Interviewer: The target is an antibiotic biosynthesis monooxygenase from Bacteroidota: MEKEVIVKWTIKETETAEILKLLPALAEATKKEPGNVYYAIYQSETNPHELILHERYTDAQAQEDHKNSAHYQAIVAGKIIPHLEAREVYVVKQLF

The starting nanobody is: QVQLQESGGGLVQAGGSLRLSCAASGRTSSITAVGWFRQAPGKEREFVATVLLSSGFTVYADFVKGRFTLSRDNAKNMVYLQMNSLKPEDTAVYYCGAWRQGPLYSSERYQRYWGQGTQVTVSS

In silico complex, binder last:
């Protein structure tokens, strides 16, 4: 069963510019994962410090592989999460 | 499989420098990233620096603050960590790590490899 998540990152205002520089490499590496079906990062048009991630993986193991990947551990866990004010994760199922 | 061997650790005075080396051998063609982690006694292993091989993009932990530089010699399958301006807080075992991503539905679809580690001790 495919796994799909929507993630909202609220970044500390002073850190947003540096975090944005990491995103191209994160997205490129994630899209090369054999189990990644979809990966997109959006920035709010009304609050530049808010990002939405839309992620889809072939199964639960593929999502776990993403979390154990070098790019997740180095970029997301190591550089991004420590500078978030909030992180919201929504596990979702496509209805339509 | 992949074999990793670190070298270059030792005892150094605060403010000094060391260069760590990591030699990779075995089935290295499927490696997607190589990096360095460290672990002090009683602490969790923590990220130091990683290079994503497809892009060449290198990421450093915040505590590095420009003091360490990761570099590669692809012809020799070597990865280096140049550590300058060392502090007593940098005292740890330093591990080279490598990440591999295989085909879907393979039991080897994701693999992470570690070396034996090399001790770095920084005296005040």
């Amino acid at each position: 069963m495919e796994k799909e998540v929507i993630v909202k990152w609220t970044i500390k205002e002073t850190e947003t510019a540096e975090i944005l520089k990491l995103l191209p490499a994160l997205a490129e590496a994630t899209k090369k994962e054999p189990g990644n079906v979809y990966y997109a990062i959006y920035q709010s048009e009304t609050n530049p410090h808010e990002l939405i991630l839309h992620e889809r993986y072939t199964d639960a193991q593929a999502q776990e592989d993403h979390k154990n990947s070098a790019h997740y551990q180095a970029i997301v866990a190591g550089k991004i999460i420590p500078h978030l004010e909030a992180r919201e994760v929504y596990v979702v199922k496509q209805l339509f | 499989q992949v074999q990793l061997q670190e070298s270059g650790g030792g005892l150094v005075q605060a403010g000094g420098s060391l260069r760590l080396s990591c030699a990779a051998s075995g089935r290295t063609s499927s490696i997607t990233a190589v990096g360095w982690f460290r672990q002090a006694p009683g602490k969790e292993r923590e990220f130091v620096a990683t290079v994503l091989l497809s892009s060449g993009f290198t990421v450093y932990a915040d505590f590095v603050k420009g003091r360490f530089t990761l570099s590669r010699d692809n012809a020799k399958n070597m990865v280096y960590l140049q550590m300058n301006s060392l502090k007593p807080e940098d005292t740890a075992v330093y591990y080279c790590g490598a990440w591999r991503q295989g085909p879907l539905y393979s039991s080897e679809r994701y693999q992470r490899y570690w070396g034996q580690g090399t001790q770095v001790t920084v005296s005040s």

How does it sit?

Designer: Every structure and outcome here is predicted, with no experimental check. Numbering runs sequentially along each chain. CDR2 and nearby framework cover a largely helical target surface including Leu22, Ala25, His71, Ala74 and Ile75. Framework Asp62 pairs with target Lys79, while CDR3 spans the target's Pro34 loop and the stretch from Asp59 to Ala70.

Interviewer: What does Leu104 to Phe do in CDR3?

Designer: The modelled interface deteriorates. Both side chains rest against target Pro34, so the ring adds bulk without finding another partner.

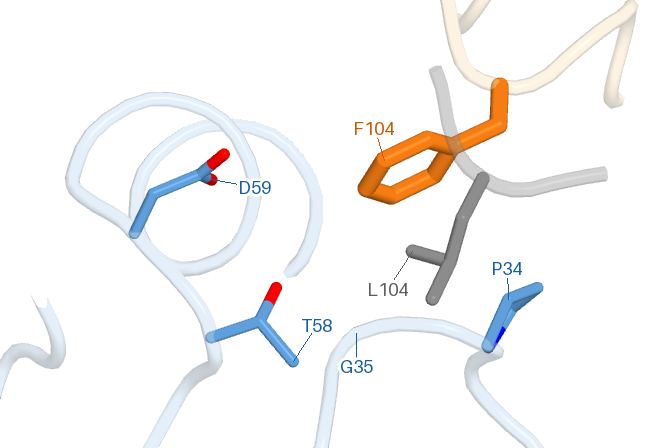
Leu104 to Phe near target Pro34, with the old side chain gray, the new orange and target residues blue. Throughout, dashed lines are the polar contacts of just the one model drawn; the text counts only contacts that most of the models share.

Interviewer: And Gly102 to Ser with Arg109 to His, both in CDR3?

Designer: The modelled interface deteriorates here too. Position 102 only grazes target Pro34 either way. Arg109 forms salt bridges with target Asp59 and Asp65, whereas the shorter, mostly neutral histidine just hydrogen-bonds to target Gln61. Lost charge pairing is a plausible cause.

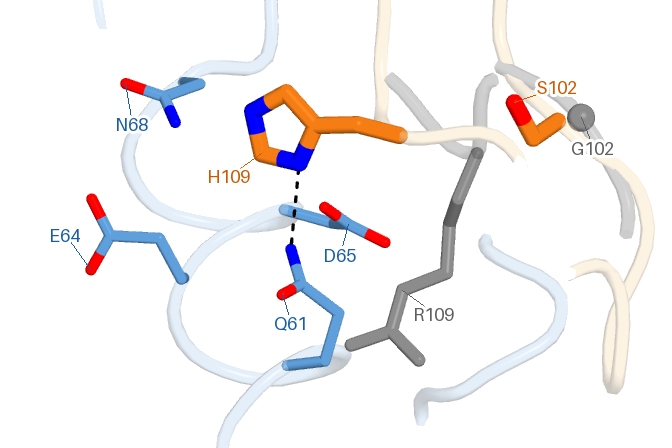
Arg109 to His and Gly102 to Ser, with target Gln61 and Asp65, the old binder overlaid on the new pose.

Interviewer: What about Ser54 to Asp in CDR2 with Arg112 to Gln in CDR3?

Designer: The modelled interface improves, making this the reference, the design to beat. Serine merely touches target Lys32, while aspartate forms a salt bridge with it. Gln112 hydrogen-bonds to the backbone of target Asn68, which arginine only brushes. Either replacement could be responsible.

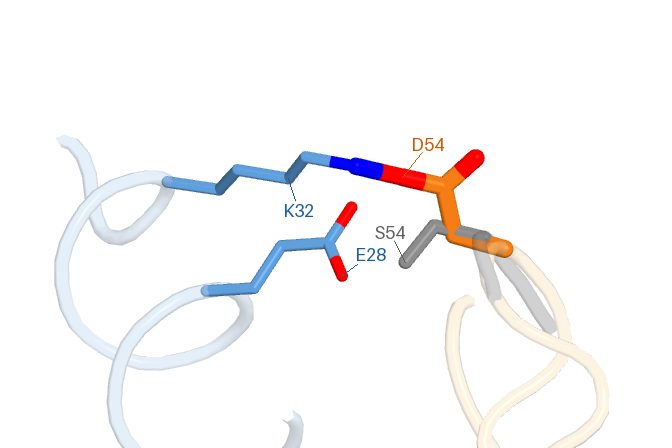
Ser54 to Asp beside target Glu28 and Lys32.

Interviewer: How does Phe57 to Trp in CDR2 fare with Tyr110 to His in CDR3?

Designer: That pair makes the modelled interface deteriorate. Phe57 covers target Leu22, Ala25 and Ile75, but the larger tryptophan keeps only Ala25. Histidine loses tyrosine's hydrogen bonds to the target backbone at Asn68 and Ser69.

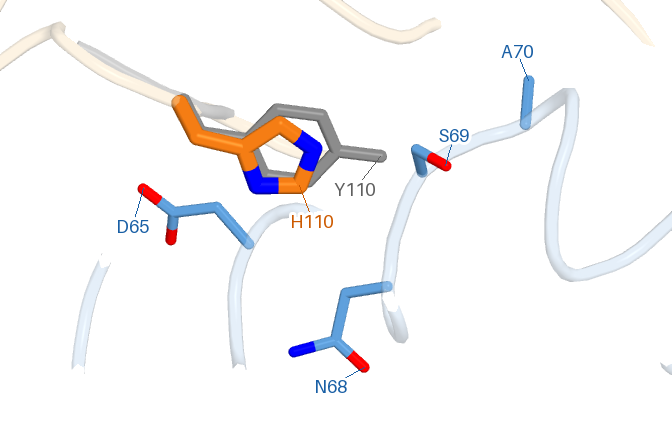
Tyr110 to His beside target Asp65, Asn68 and Ser69.

Interviewer: Suppose we take Asp54 to Glu and Leu104 to Pro?

Designer: The modelled interface is about the same, so the reference stays. The longer glutamate preserves the salt bridge to target Lys32, and proline, like leucine, meets target Pro34.

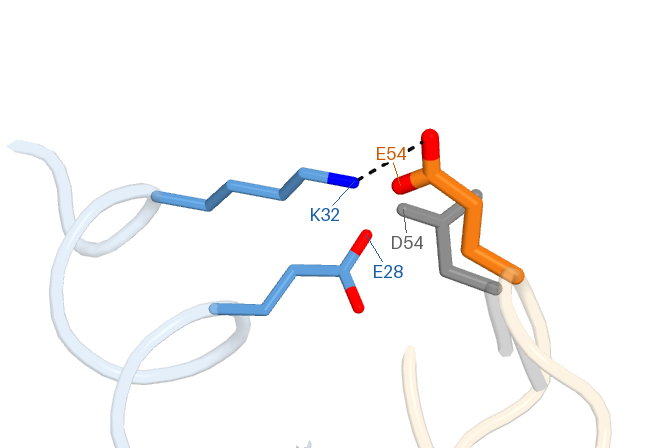
Asp54 to Glu near target Glu28 and Lys32.

Interviewer: And Leu52 to Phe in CDR2 with Leu104 to Pro?

Designer: Again the modelled interface holds level. Phe52 extends leucine's contact with target His71 to Ala70 and Ile75, but binder Phe57 and Val59 lose Ile75, suggesting a trade among neighbours. Pro104 leaves target Pro34.

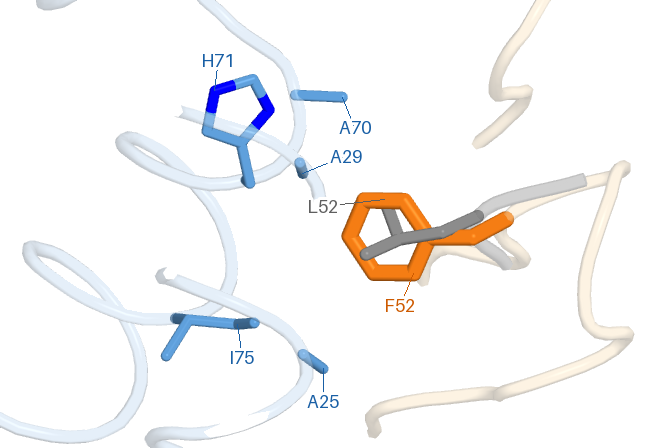
Leu52 to Phe among target Ala70, His71 and Ile75.

Interviewer: What happens with Pro103 to Gly and Leu104 to Pro?

Designer: Little changes in the modelled interface. CDR3 position 103 has no lasting target contact in either form, and position 104 lets go of target Pro34.

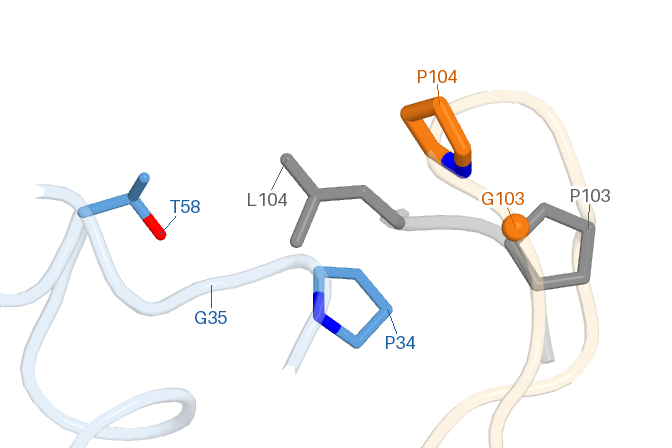
Pro103 to Gly and Leu104 to Pro near target Pro34.

Interviewer: And Tyr105 to Arg, also in CDR3?

Designer: The modelled interface is essentially unchanged. Tyrosine skims target Asp59, and arginine finds no stable partner despite its complementary charge.

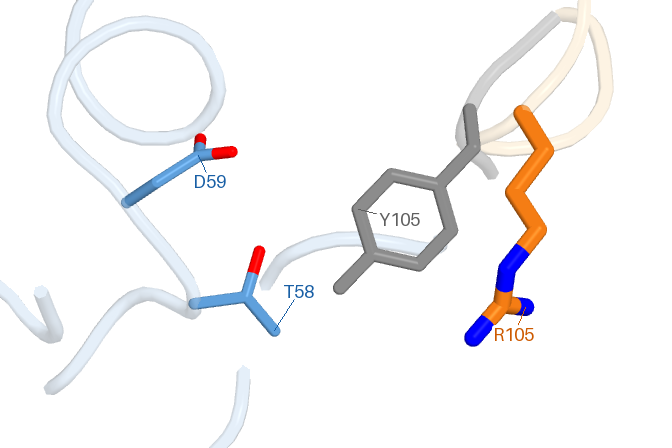
Tyr105 to Arg near target Thr58 and Asp59.

Interviewer: What of Val59 to Asp in CDR2 with Arg109 to Phe?

Designer: The modelled interface deteriorates sharply. The binder cannot be placed reliably, so its new contacts are unknown. In the reference, Val59 lies against target Ala74, Ile75 and Lys79, and Arg109 pairs with target aspartates. Putting charge on a greasy patch and removing it beside acids could both hurt.

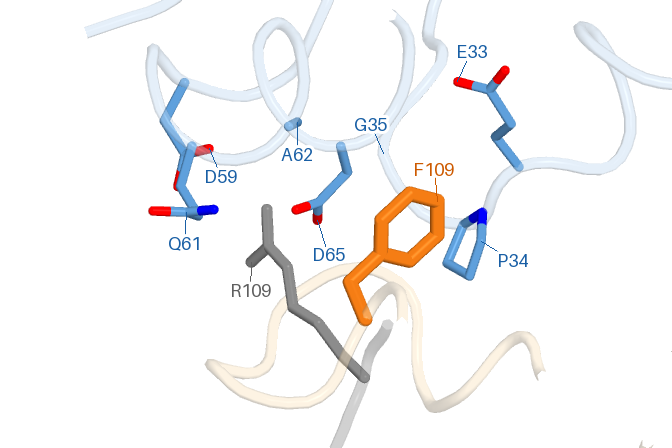
Arg109 to Phe near target Asp59 and Asp65, with the variant overlaid on the earlier design's pose.

Interviewer: What does Leu104 to Pro do alone?

Designer: The modelled interface improves, giving a new reference. The contacts don't explain it, since position 104 leaves target Pro34 and other contacts disappear too. Proline may stiffen the loop usefully, and its companion replacements in earlier trials may have offset that benefit.

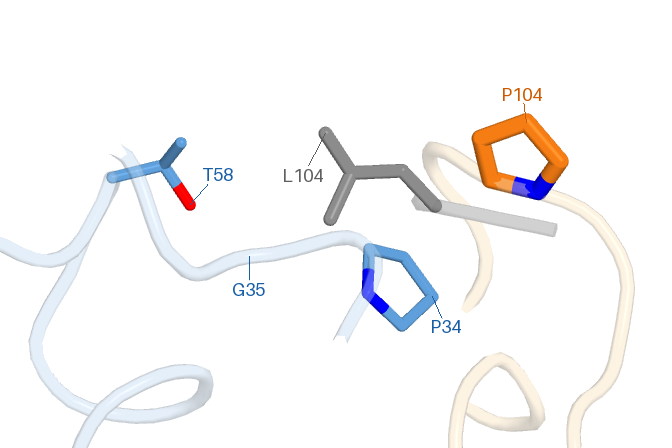
Leu104 to Pro near target Pro34, Gly35 and Thr58.

Interviewer: How about Phe57 to Ile with Trp99 to Tyr in CDR3?

Designer: There is a large deterioration in the modelled interface. Isoleucine retains target Ala25 but loses Leu22. Tyrosine still lies against target Ser69 and Ala70, but lacks tryptophan's hydrogen bond to the Asn68 backbone. Both losses may matter.

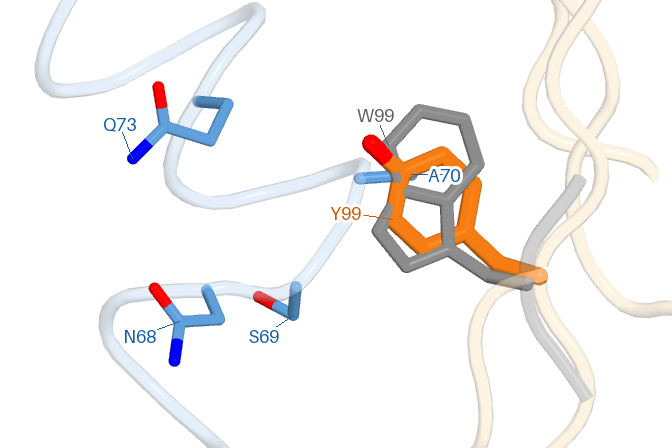
Trp99 to Tyr beside target Asn68, Ser69 and Ala70.

Interviewer: And Leu52 to Pro with Phe57 to Trp?

Designer: The modelled interface deteriorates badly. Proline gives up leucine's contact with target His71 and may distort CDR2, while tryptophan again misses target Leu22. Both replacements thin the hydrophobic contact.

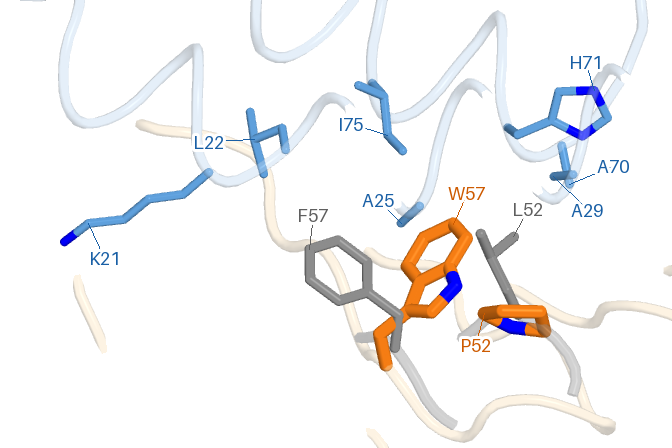
Leu52 to Pro and Phe57 to Trp, with target Leu22, Ala25 and His71.

Interviewer: What follows from Thr50 to Ser and Asp54 to Asn, both in CDR2?

Designer: A steep deterioration of the modelled interface. Without threonine's methyl group, position 50 hardly reaches target Ala74, and neutral asparagine loses the salt bridge to target Lys32. Their shares of the damage cannot be separated.

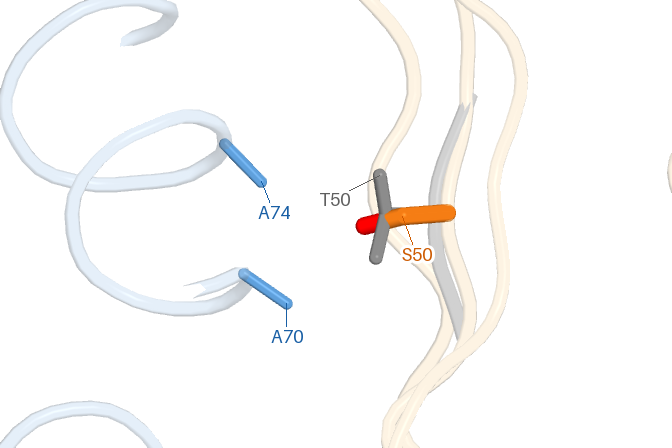
Thr50 to Ser beside target Ala70 and Ala74.

Interviewer: What about Tyr105 to Gly with Tyr110 to Ile?

Designer: The modelled interface improves, and this becomes the reference. Tyr105 has no lasting contact, whereas Gly105 makes a backbone-to-backbone hydrogen bond with target Pro34. Ile110 keeps tyrosine's contacts with target Asp65 and Ser69 and adds Glu33. Binder Pro104 now meets target Lys32. Together, the smaller residues seem to let CDR3 settle closer.

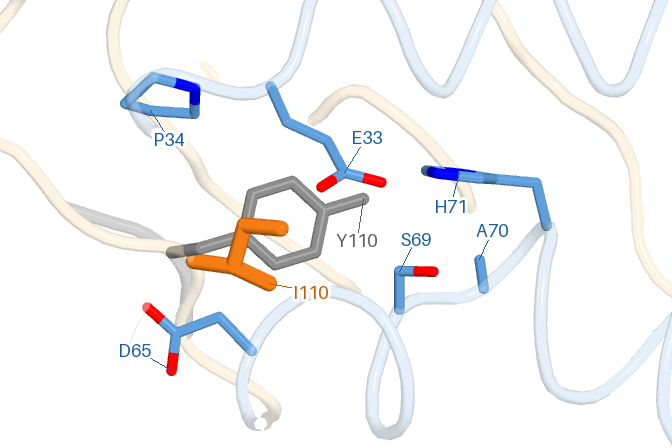
Tyr110 to Ile among target Glu33, Asp65 and Ser69.

Interviewer: And Gly102 to Glu?

Designer: With that, the modelled interface deteriorates. Either residue only brushes target Lys32 and Pro34, and no salt bridge appears. Binder Gly105 loses its backbone hydrogen bond, so the loop may need glycine's flexibility at 102.

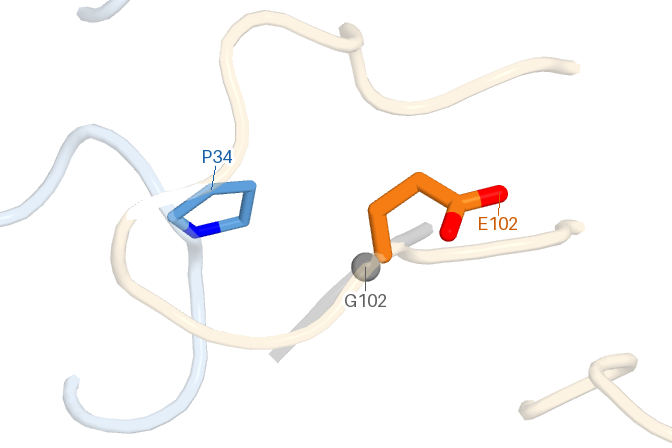
Gly102 to Glu near target Pro34.

Interviewer: How do Arg109 to Asp and Gln112 to Leu fare?

Designer: The modelled interface deteriorates greatly. A salt bridge with target Asp65 gives way to neighbouring negative charges, which should repel. Leucine also cannot make the hydrogen bond that Gln112 now has with target Gln73.

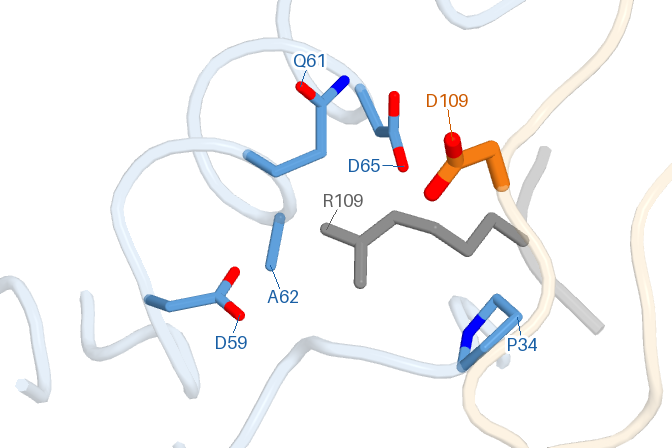
Arg109 to Asp near target Gln61 and Asp65.

Interviewer: And Pro103 to Thr with Arg109 to Phe?

Designer: This also brings a severe deterioration in the modelled interface. Phe109 touches target Pro34 but abandons Gln61 and the Asp65 salt bridge. Thr103 loses proline's faint contacts, and binder Gln101, Pro104 and Gly105 lose theirs at target Lys32 or Pro34, suggesting that the loop shifts.

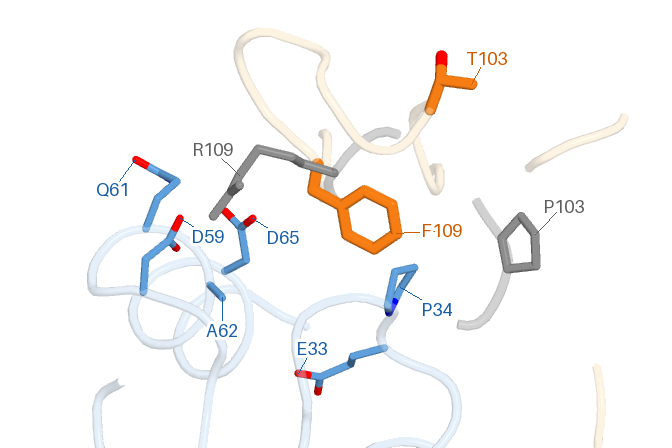
Arg109 to Phe and Pro103 to Thr, with target Pro34, Gln61 and Asp65.

Interviewer: What does Ile110 to Phe do?

Designer: It makes the modelled interface deteriorate. The ring keeps target Asp65 and Ser69 but trades Glu33 for Asn68, and the binder's Gly105 hydrogen bond disappears. Compact isoleucine seems to suit this loop arrangement better.

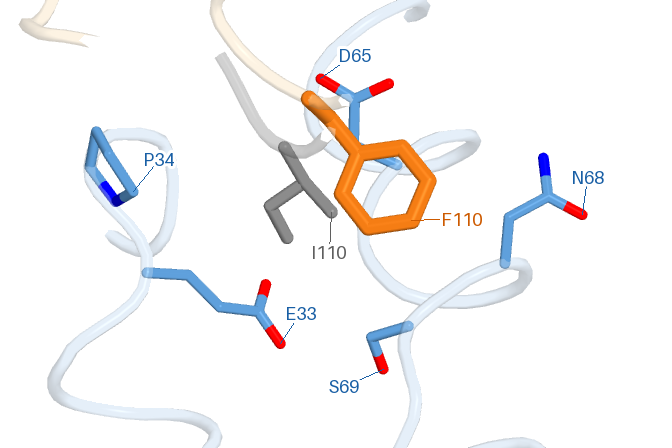
Ile110 to Phe among target Glu33, Asp65, Asn68 and Ser69.

Interviewer: Which design comes out best overall?

Designer: The one carrying Ser54 to Asp, Leu104 to Pro, Tyr105 to Gly, Tyr110 to Ile and Arg112 to Gln. Its modelled interface is confidently predicted and greatly improved over the start. Its sequence is: QVQLQESGGGLVQAGGSLRLSCAASGRTSSITAVGWFRQAPGKEREFVATVLLDSGFTVYADFVKGRFTLSRDNAKNMVYLQMNSLKPEDTAVYYCGAWRQGPPGSSERIQQYWGQGTQVTVSS

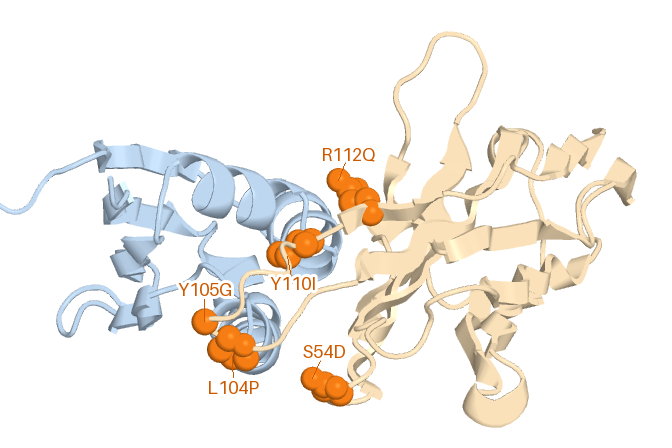
The final complex, with the target pale blue, the binder pale orange and side chains differing from the start as orange spheres.

Interviewer: So what does this target want from a binder?

Designer: The predictions favor close hydrophobic contact along its helices: binder Phe57 against Leu22, Ala25 and Ile75, Leu52 against His71, Thr50 and Phe47 against Ala74, and Val59 against Ile75. They favor complementary charges too, with an acid at binder 54 for Lys32, Asp62 for Lys79 and Arg109 for Asp65. In CDR3, Trp99 and Gln112 supply hydrogen bonds to the target's Asn68 backbone and Gln73, while Gly102, Pro104, Gly105 and Ile110 appear to fit the loop around target Lys32 to Pro34.

They argue against phenylalanine at binder 104 or 110 and glutamate at 102. Replacing Phe57 or Arg109, or neutralizing Asp54, also looks costly, although that evidence comes only from paired replacements.